The starting design is a nanobody (VHH) of 126 residues, set against a helix-turn-helix domain protein from an unclassified Clostridium.

Target sequence: MQYGLKIKLKRIEKGYTQKKLAQELSVTVSTIQNYEAEKREPKIETMKKLSKILGISVQDLFFSDEE

Starting nanobody: QVQLQESGGGLVQAGGSLRLSCAASGNINDLFGVGWYRQAPGKERELVASILRSGYTYYADSVKGRFTISRDNAKNTVYLQMNSLKPEDTAVYYCAARPRAGFRMMRSGGSGIAYWGQGTQVTVSS

Structure prediction before any mutation:
């Protein structure tokens, strides 16, 4: 599964809007949209924050052979 | 489009060291992540270590402190330095890569990992 789709599904599972997630990460809503569309790659610190907020390891979110 | 070729495997005594190399045929900066998997006889394939373009590294608990993954962009190569080897480390080691999105979304058949090497045998004798 592409990491952008994983971010979207985990965000929805946690009950977050894109706006709420953007607030938690101190980024714009457009940036969240671009992460979920894989048009922009998160930096390492943002990957760590995403991992914490979404409850999924950076490795499982960004580098996994699971669907 | 990207081919991965592993090298550096072999037979080594317990306590010894090996360095595996994964050479990419294309530009390694076109890869979002590169990792090493291993599969021992009768076991499922497991992720051992990975390194992302961002510099983020991951290690399985069984290898932390003994293995180090690194990337050399000039040589288009990812290395796995394996120290303090144990018989339990015996396996075929595979290099795997995830391409950056853009180009792969139109041609990918599924998962994020799209490229696999053929594997290199590591055997650690007791």
């Amino acid at each position: 599964m592409q990491y952008g789709l994983k971010i979207k599904l985990k965000r929805i599972e946690k009950g977050y809007t894109q706006k709420k997630l953007a607030q938690e990460l101190s980024v714009t809503v457009s940036t969240i949209q671009n992460y979920e569309a894989e048009k922009r790659e998160p930096k390492i610190e943002t990957m760590k924050k995403l991992s914490k907020i979404l409850g999924i390891s950076v490795q499982d979110l960004f580098f996994s052979d699971e669907e | 489009q990207v081919q991965l070729q592993e090298s550096g495997g072999g037979l080594v005594q317990a306590g010894g060291s090996l360095r595996l190399s994964c050479a990419a045929s294309g530009n390694i900066n076109d890869l979002f992540g590169v990792g090493w998997y291993r599969q021992a006889p009768g076991k499922e394939r497991e992720l051992v270590a990975s390194i992302l373009r961002s510099g983020y590294t991951y290690y399985a608990d069984s290898v932390k402190g003994r293995f180090t993954i690194s990337r050399d962009n000039a040589k288009n190569t990812v290395y796995l330095q394996m120290n303090s080897l144990k018989p339990e480390d015996t396996a075929v080691y595979y290099c795997a890569a995830r391409p950056r999105a853009g180009f792969r979304m139109m041609r990918s058949g599924g998962s994020g990992i799209a490229y696999w090497g053929q594997g290199t045998q590591v055997t650690v004798s007791s």

Residues are numbered sequentially along each chain, with no antibody numbering scheme. Every structure here is a prediction, and every effect on binding is read from those models rather than measured.

The nanobody sits across the target's two ends and the stretch from Glu38 to Met47. Its Phe32, in CDR1, lies among target Tyr3, Glu41, Met47 and Phe62, while CDR2 covers target Ile44, Met47, Val58, Gln59 and Phe63. Binder Arg53 and Arg100 form salt bridges with target Glu41, and framework residues meet target Gln59, Phe63 and Asp65. This design is the first reference, and each mutant is built on and compared with the reference of the moment.

## Mutant 1: Tyr58→His

Binder Tyr58, in CDR2, rests against target Gln59. With histidine there, the mutant underperforms in silico and is set aside. The model cannot place it reliably, so there are no new contacts to read. Histidine is smaller and more polar, and may cover the glutamine less well.

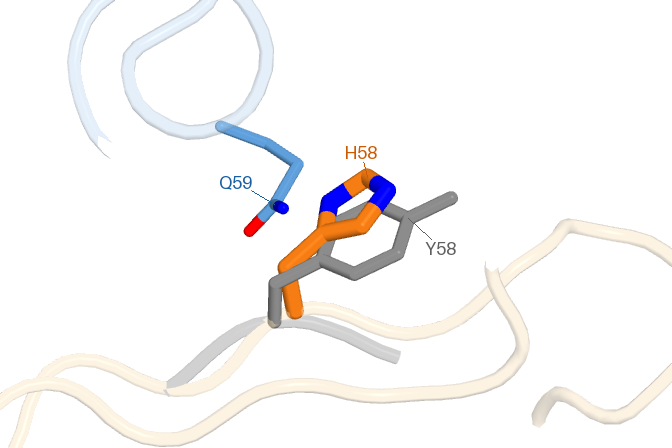
Tyr58→His beside target Gln59, with the old side chain gray, the new one orange and target residues blue. Here and below, any dashes link polar atoms that lie close in one sampled model; only those that persist from model to model count as bonds in the text.

## Mutant 2: Arg98→Lys

In CDR3, Arg98 hydrogen-bonds to target Gln2, leans on Tyr3 and Phe63, and forms a salt bridge with Glu38. The lysine mutant outperforms the starting design in silico and becomes the reference.

Lys98 stays against target Phe63 and donates a hydrogen bond to the backbone of Phe62. Binder Arg104 takes over target Gln2 and Glu38, and binder Leu52 reaches Phe62, while Ala101 lets go of target Glu38 and Ile113 of Ser64. The slimmer cation probably fits better beside the aromatic rings, with another arginine picking up the polar partners it leaves.

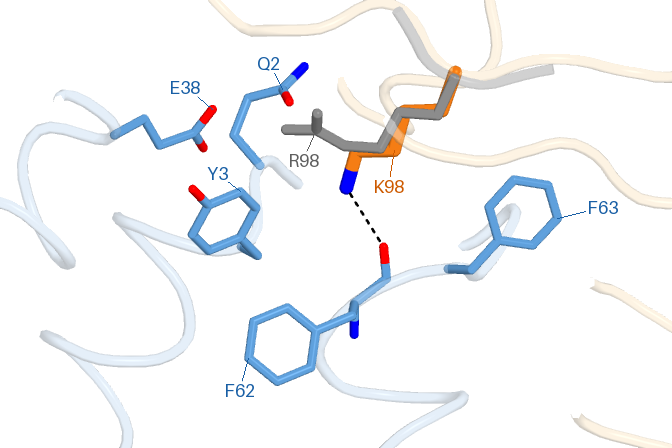
Arg98→Lys with target Gln2, Tyr3, Glu38, Phe62 and Phe63.

## Mutant 3: Arg104→Glu

This substitution reverses the charge of the CDR3 arginine that now engages target Gln2 and Glu38. In silico it underperforms the reference. Glu104 finds no lasting partner, and although binder Ala101 returns to target Glu38, binder Tyr56 loses Ile44. The likely cost is trading a salt bridge for an acid near an acidic surface.

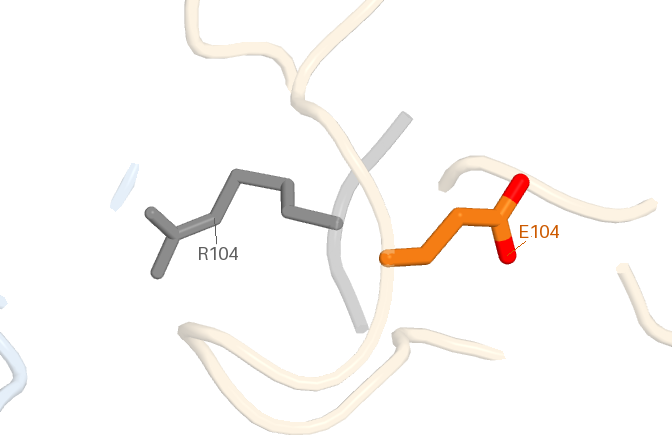
Arg104→Glu, with the old binder laid onto the new pose and no target residue near enough to draw.

## Mutant 4: Ser111→Ala

Ser111, also in CDR3, hydrogen-bonds to target Asp65. The alanine mutant performs about level with the reference in silico and is not kept. Ala111 makes no persistent contact, and binder Ile113 also slips off Asp65, so these contacts seem to contribute little.

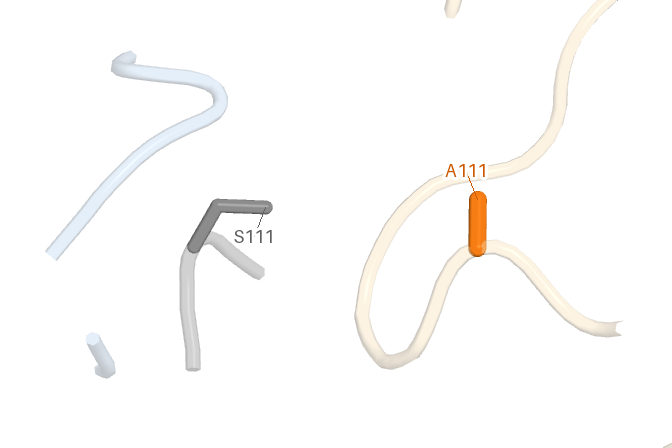
Ser111→Ala, with the old binder laid onto the new pose and no target residue within drawing range.

## Mutant 5: Lys98→Leu + Arg104→His

Binder Lys98 touches target Phe63 and the Phe62 backbone, and Arg104 holds target Gln2 and Glu38. Replacing both gives a mutant that underperforms in silico by a wide margin, with no trustworthy placement. Leucine cannot donate the lysine's hydrogen bond, and a mostly neutral histidine is a poor partner for glutamate. Either loss, or both, could be responsible.

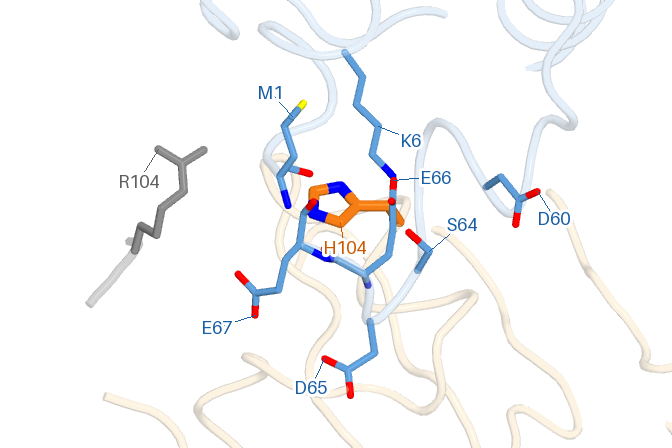
Arg104→His, laid onto the earlier design's pose, with target Met1, Lys6, Asp60 and Ser64 through Glu67.

## Mutant 6: Arg53→Pro

Arg53 gives CDR2 a salt bridge to target Glu41. The proline mutant badly underperforms in silico, and its position on the target is uncertain. Proline removes the charge and restricts the backbone, so the damage may come from the lost ion pair, a reshaped loop, or the two together.

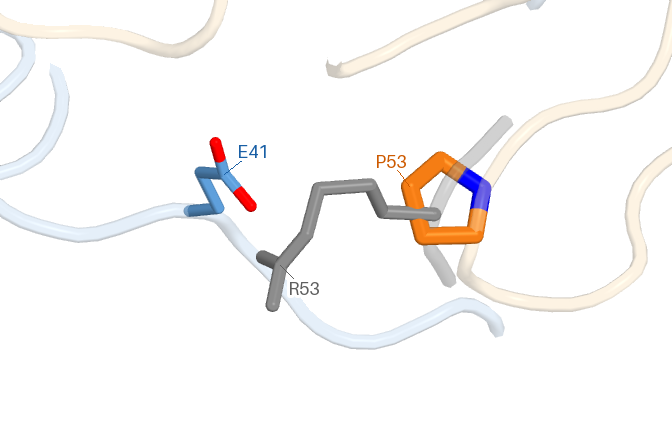
Arg53→Pro beside target Glu41.

## Mutant 7: Phe103→Pro

Phe103 lies in CDR3 and has no regular contact with the target. With proline in its place, the design underperforms in silico. Pro103 makes no lasting contact either, but neighbouring Arg104 loses its packing against target Gln2 and its salt bridge to Glu38, where binder Ala101 moves in. The effect looks indirect, with proline changing how the loop presents the arginine.

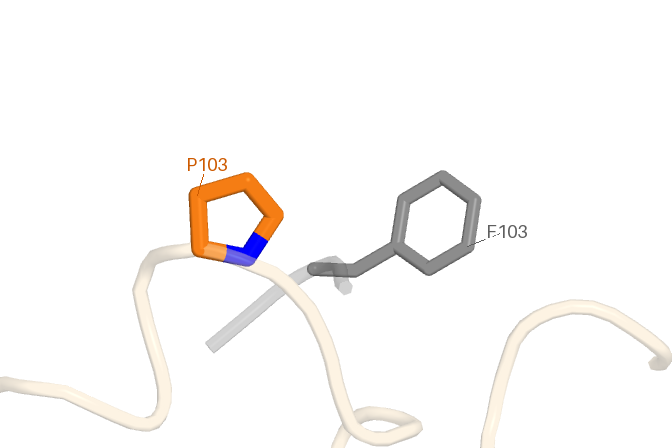
Phe103→Pro, with the old binder laid onto the new pose and no target residue close enough to show.

## Mutant 8: Phe32→Lys + Ser111→Arg

Binder Phe32 nestles among target Tyr3, Glu41, Met47 and Phe62, and Ser111 bonds to target Asp65. Together the substitutions underperform severely in silico, leaving no dependable model of the complex. A charge in the largely hydrophobic site of Phe32 is the natural suspect, although the effect of Arg111 cannot be separated from it.

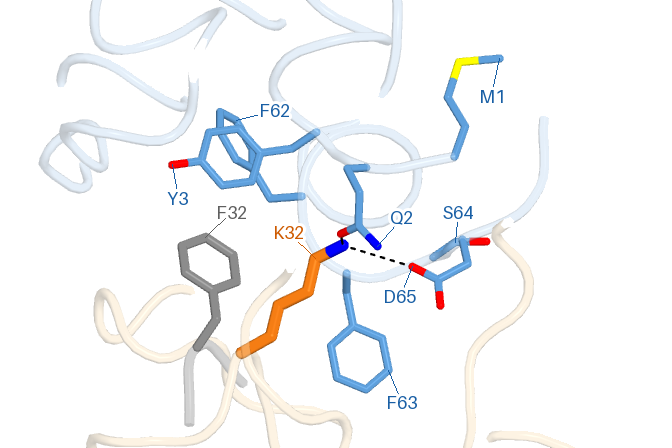
Phe32→Lys with target Met1 through Tyr3 and Phe62 through Asp65.

## Mutant 9: Tyr58→Leu + Gly110→Asn

Binder Tyr58 lies against target Gln59, while Gly110 in CDR3 only grazes target Gln2 and Glu67. This mutant greatly underperforms in silico and cannot be placed with confidence. Leucine, like histidine earlier, may be a poor stand-in for the broad tyrosine ring, but losing the glycine's flexibility could matter too.

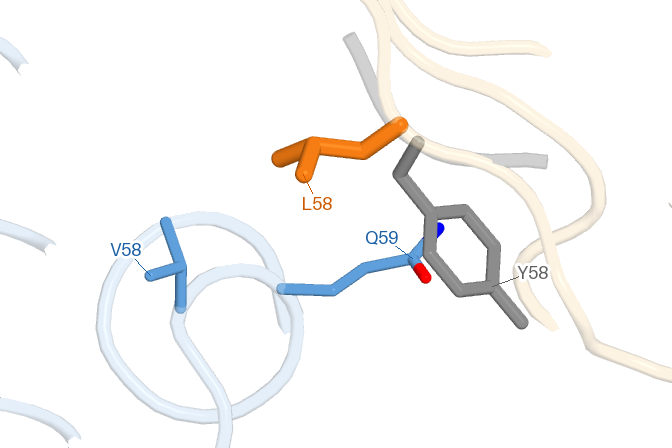
Tyr58→Leu with target Val58 and Gln59.

## Mutant 10: Gly35→Met

Gly35, at the end of CDR1, just brushes target Phe63. Methionine here underperforms heavily in silico, and the prediction settles on no clear arrangement. The glycine may be valuable for the room it leaves, which a side chain would take from the target's ring.

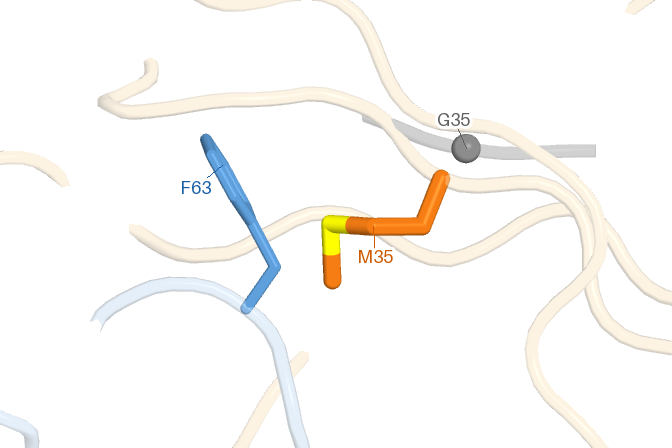
Gly35→Met beside target Phe63.

## Mutant 11: Phe32→Val

This time Phe32 changes alone, in its site among target Tyr3, Glu41, Met47 and Phe62. The result is a large underperformance in silico, without a reliable complex. Valine is hydrophobic but short and branched, and probably cannot span the surface the ring covers. Being nonpolar is evidently not enough here.

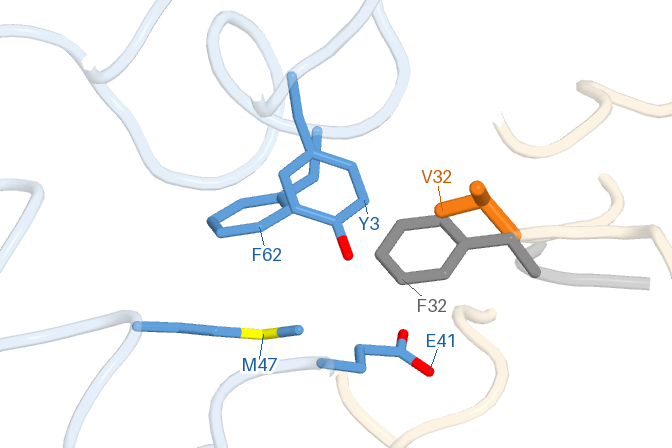
Phe32→Val with target Tyr3, Glu41, Met47 and Phe62.

## Mutant 12: Leu52→Met

From CDR2, Leu52 presses against target Met47, Phe62 and Phe63. The methionine mutant underperforms the reference dramatically in silico. With its placement unresolved, the contacts cannot explain so large an effect from so mild a change. Possibly this patch needs leucine's compact, branched shape.

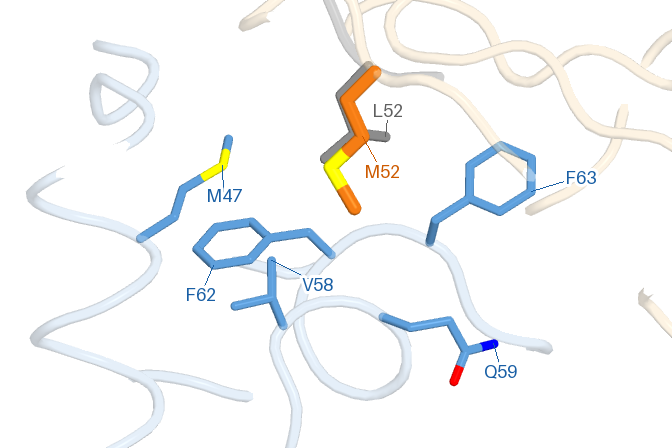
Leu52→Met with target Met47, Val58, Gln59, Phe62 and Phe63.

## Mutant 13: Ser50→Glu + Tyr58→His

Binder Ser50 hydrogen-bonds to target Gln59 and touches Phe63, and Tyr58 rests on the same glutamine. In silico the pair underperforms by a long way, again with no credible placement. Tyr58→His alone costs less, which suggests that Glu50 adds harm of its own, plausibly by forcing a larger, charged group against Phe63.

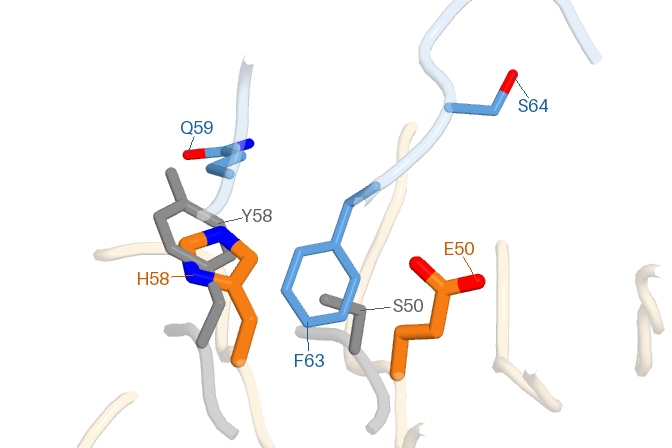
Ser50→Glu + Tyr58→His with target Gln59, Phe63 and Ser64.

## Mutant 14: Gly35→Leu

Leucine now replaces the glycine at the edge of target Phe63. It underperforms drastically in silico, and the binding mode is left undefined. A branched side chain does no better than the flexible methionine, which fits a shortage of space.

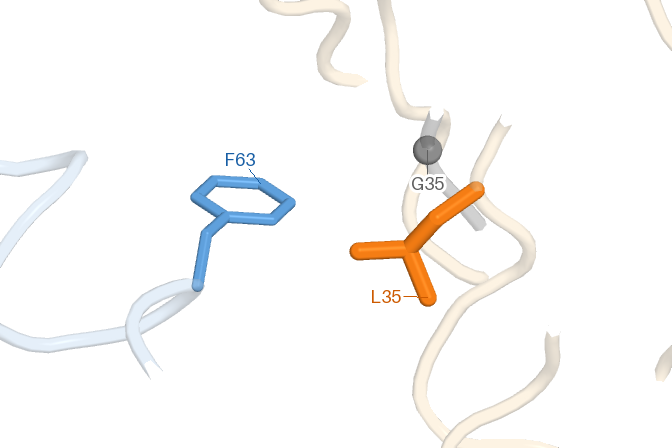
Gly35→Leu beside target Phe63.

## Mutant 15: Ser54→Arg + Lys98→Tyr

Binder Ser54, in CDR2, touches target Ile44 and Met47, while Lys98 meets target Phe63 and the Phe62 backbone. The mutant strongly underperforms in silico and yields no convincing complex. Arginine would put a long cation near target Lys43, and tyrosine would replace the slim lysine with a bulky ring. The blame cannot be divided between them.

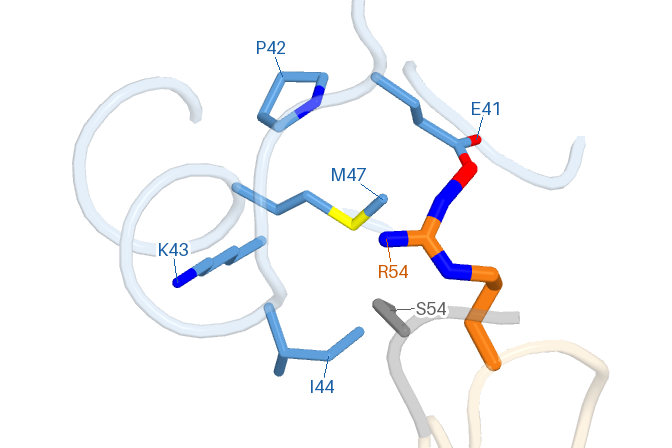
Ser54→Arg with target Glu41, Pro42, Lys43, Ile44 and Met47.

## Mutant 16: Gly35→Tyr

Here an aromatic ring takes the place of Gly35, which only skims target Phe63. In silico, the mutant underperforms by a large margin, and the model offers no firm placement. Three sizeable side chains now give the same answer, pointing to crowding of either the target's ring or the nanobody's own residues. Smaller ones remain untested.

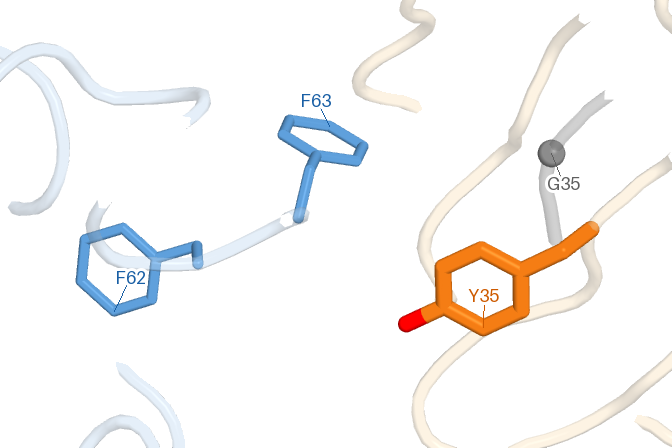
Gly35→Tyr with target Phe62 and Phe63.

## Mutant 17: Ala114→Leu

Ala114, near the end of CDR3, has no sustained contact with the target. The leucine mutant outperforms in silico and takes over as the reference, with Lys98 retained.

Leu114 lies against target Phe63 and Asp65, and binder Ile113 gives up both. The longer side chain appears to cover Phe63 better from this position than isoleucine does from next door. Unlike position 35, this approach to the ring seems to have room to spare.

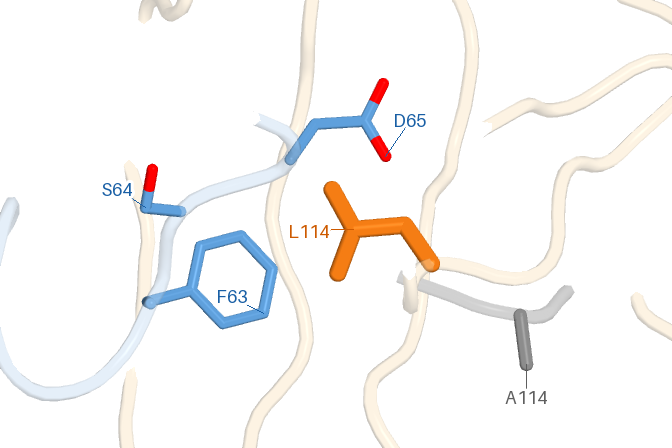
Ala114→Leu, with the old binder laid onto the new pose, beside target Phe63, Ser64 and Asp65.

## Mutant 18: Phe32→Trp

Binder Phe32 still sits among target Tyr3, Glu41, Met47 and Phe62. Enlarging it to tryptophan underperforms in silico, though less severely than valine did against its reference.

Trp32 keeps all those partners and adds a hydrogen bond to the target's Phe62 backbone. However, binder Leu52 loses Phe62 and Ser54 loses Met47. The bigger ring may nudge CDR2 away, at a cost the new bond does not repay. With the valine result, this suggests a site sized for phenylalanine.

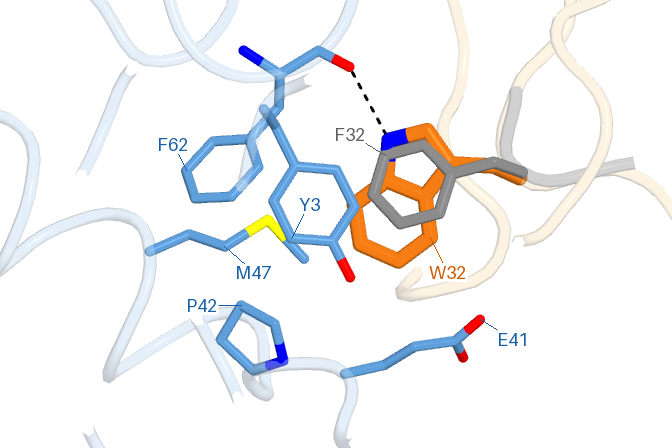
Phe32→Trp with target Tyr3, Glu41, Pro42, Met47 and Phe62.

## Mutant 19: Ser54→Asn + Ile113→Arg

In the current reference, binder Ser54 touches target Met47 and Ile113 touches target Met1. The double mutant outperforms it in silico, and both substitutions are kept.

Asn54 hydrogen-bonds to the backbone of target Pro42 and lies against Ile44 and Met47, while Arg113 forms a salt bridge with target Asp65. Binder Leu114 also gains target Ser64, and Leu52 loses Phe62. A short amide suits an exposed loop backbone and a cation suits the acidic tail, but neither is tested alone, so the gain belongs to the pair.

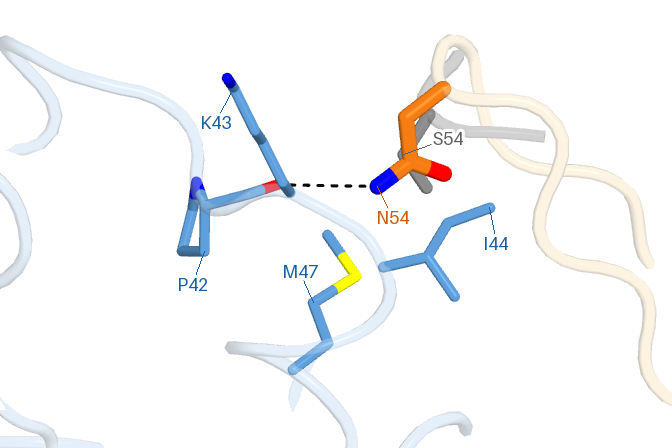
Ser54→Asn with target Pro42, Lys43, Ile44 and Met47.

That mutant is the best design overall, carrying Ser54→Asn + Arg98→Lys + Ile113→Arg + Ala114→Leu. It far outperforms the starting nanobody in silico, and its interface is predicted with confidence.

Final nanobody: QVQLQESGGGLVQAGGSLRLSCAASGNINDLFGVGWYRQAPGKERELVASILRNGYTYYADSVKGRFTISRDNAKNTVYLQMNSLKPEDTAVYYCAAKPRAGFRMMRSGGSGRLYWGQGTQVTVSS

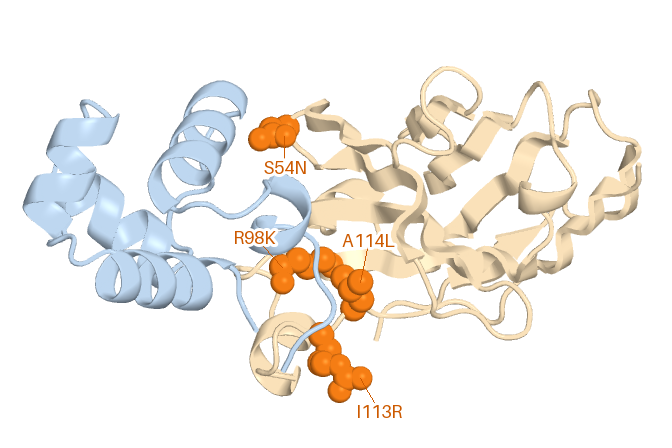
The whole final complex, with the target pale blue, the binder pale orange and the side chains that differ from the start as orange spheres.

For this target, the predictions favor a closely fitted hydrophobic centre over Tyr3, Met47, Phe62 and Phe63. On the binder, that means phenylalanine at 32, leucine at 52 and 114, and lysine rather than arginine at 98, with Gly35 and Ser50 staying small beside target Phe63. Binder Tyr58 is preferred against target Gln59, with Tyr56 and Leu47 completing that flank, though these last two are never varied.

Around the centre, the models favor cations facing the target's acids: binder Arg53 and Arg100 at Glu41, and Arg113 at Asp65. Arg113 is supported jointly with Asn54, which reaches the target's Pro42 backbone. Arg104 also seems worth keeping, although its salt bridge to target Glu38 is not among the final model's contacts.

The predictions argue against bulk at binder position 35, a smaller or larger residue at 32, methionine at 52, histidine at 58, an acid at 104 and probably at 50, and proline at 53 or 103.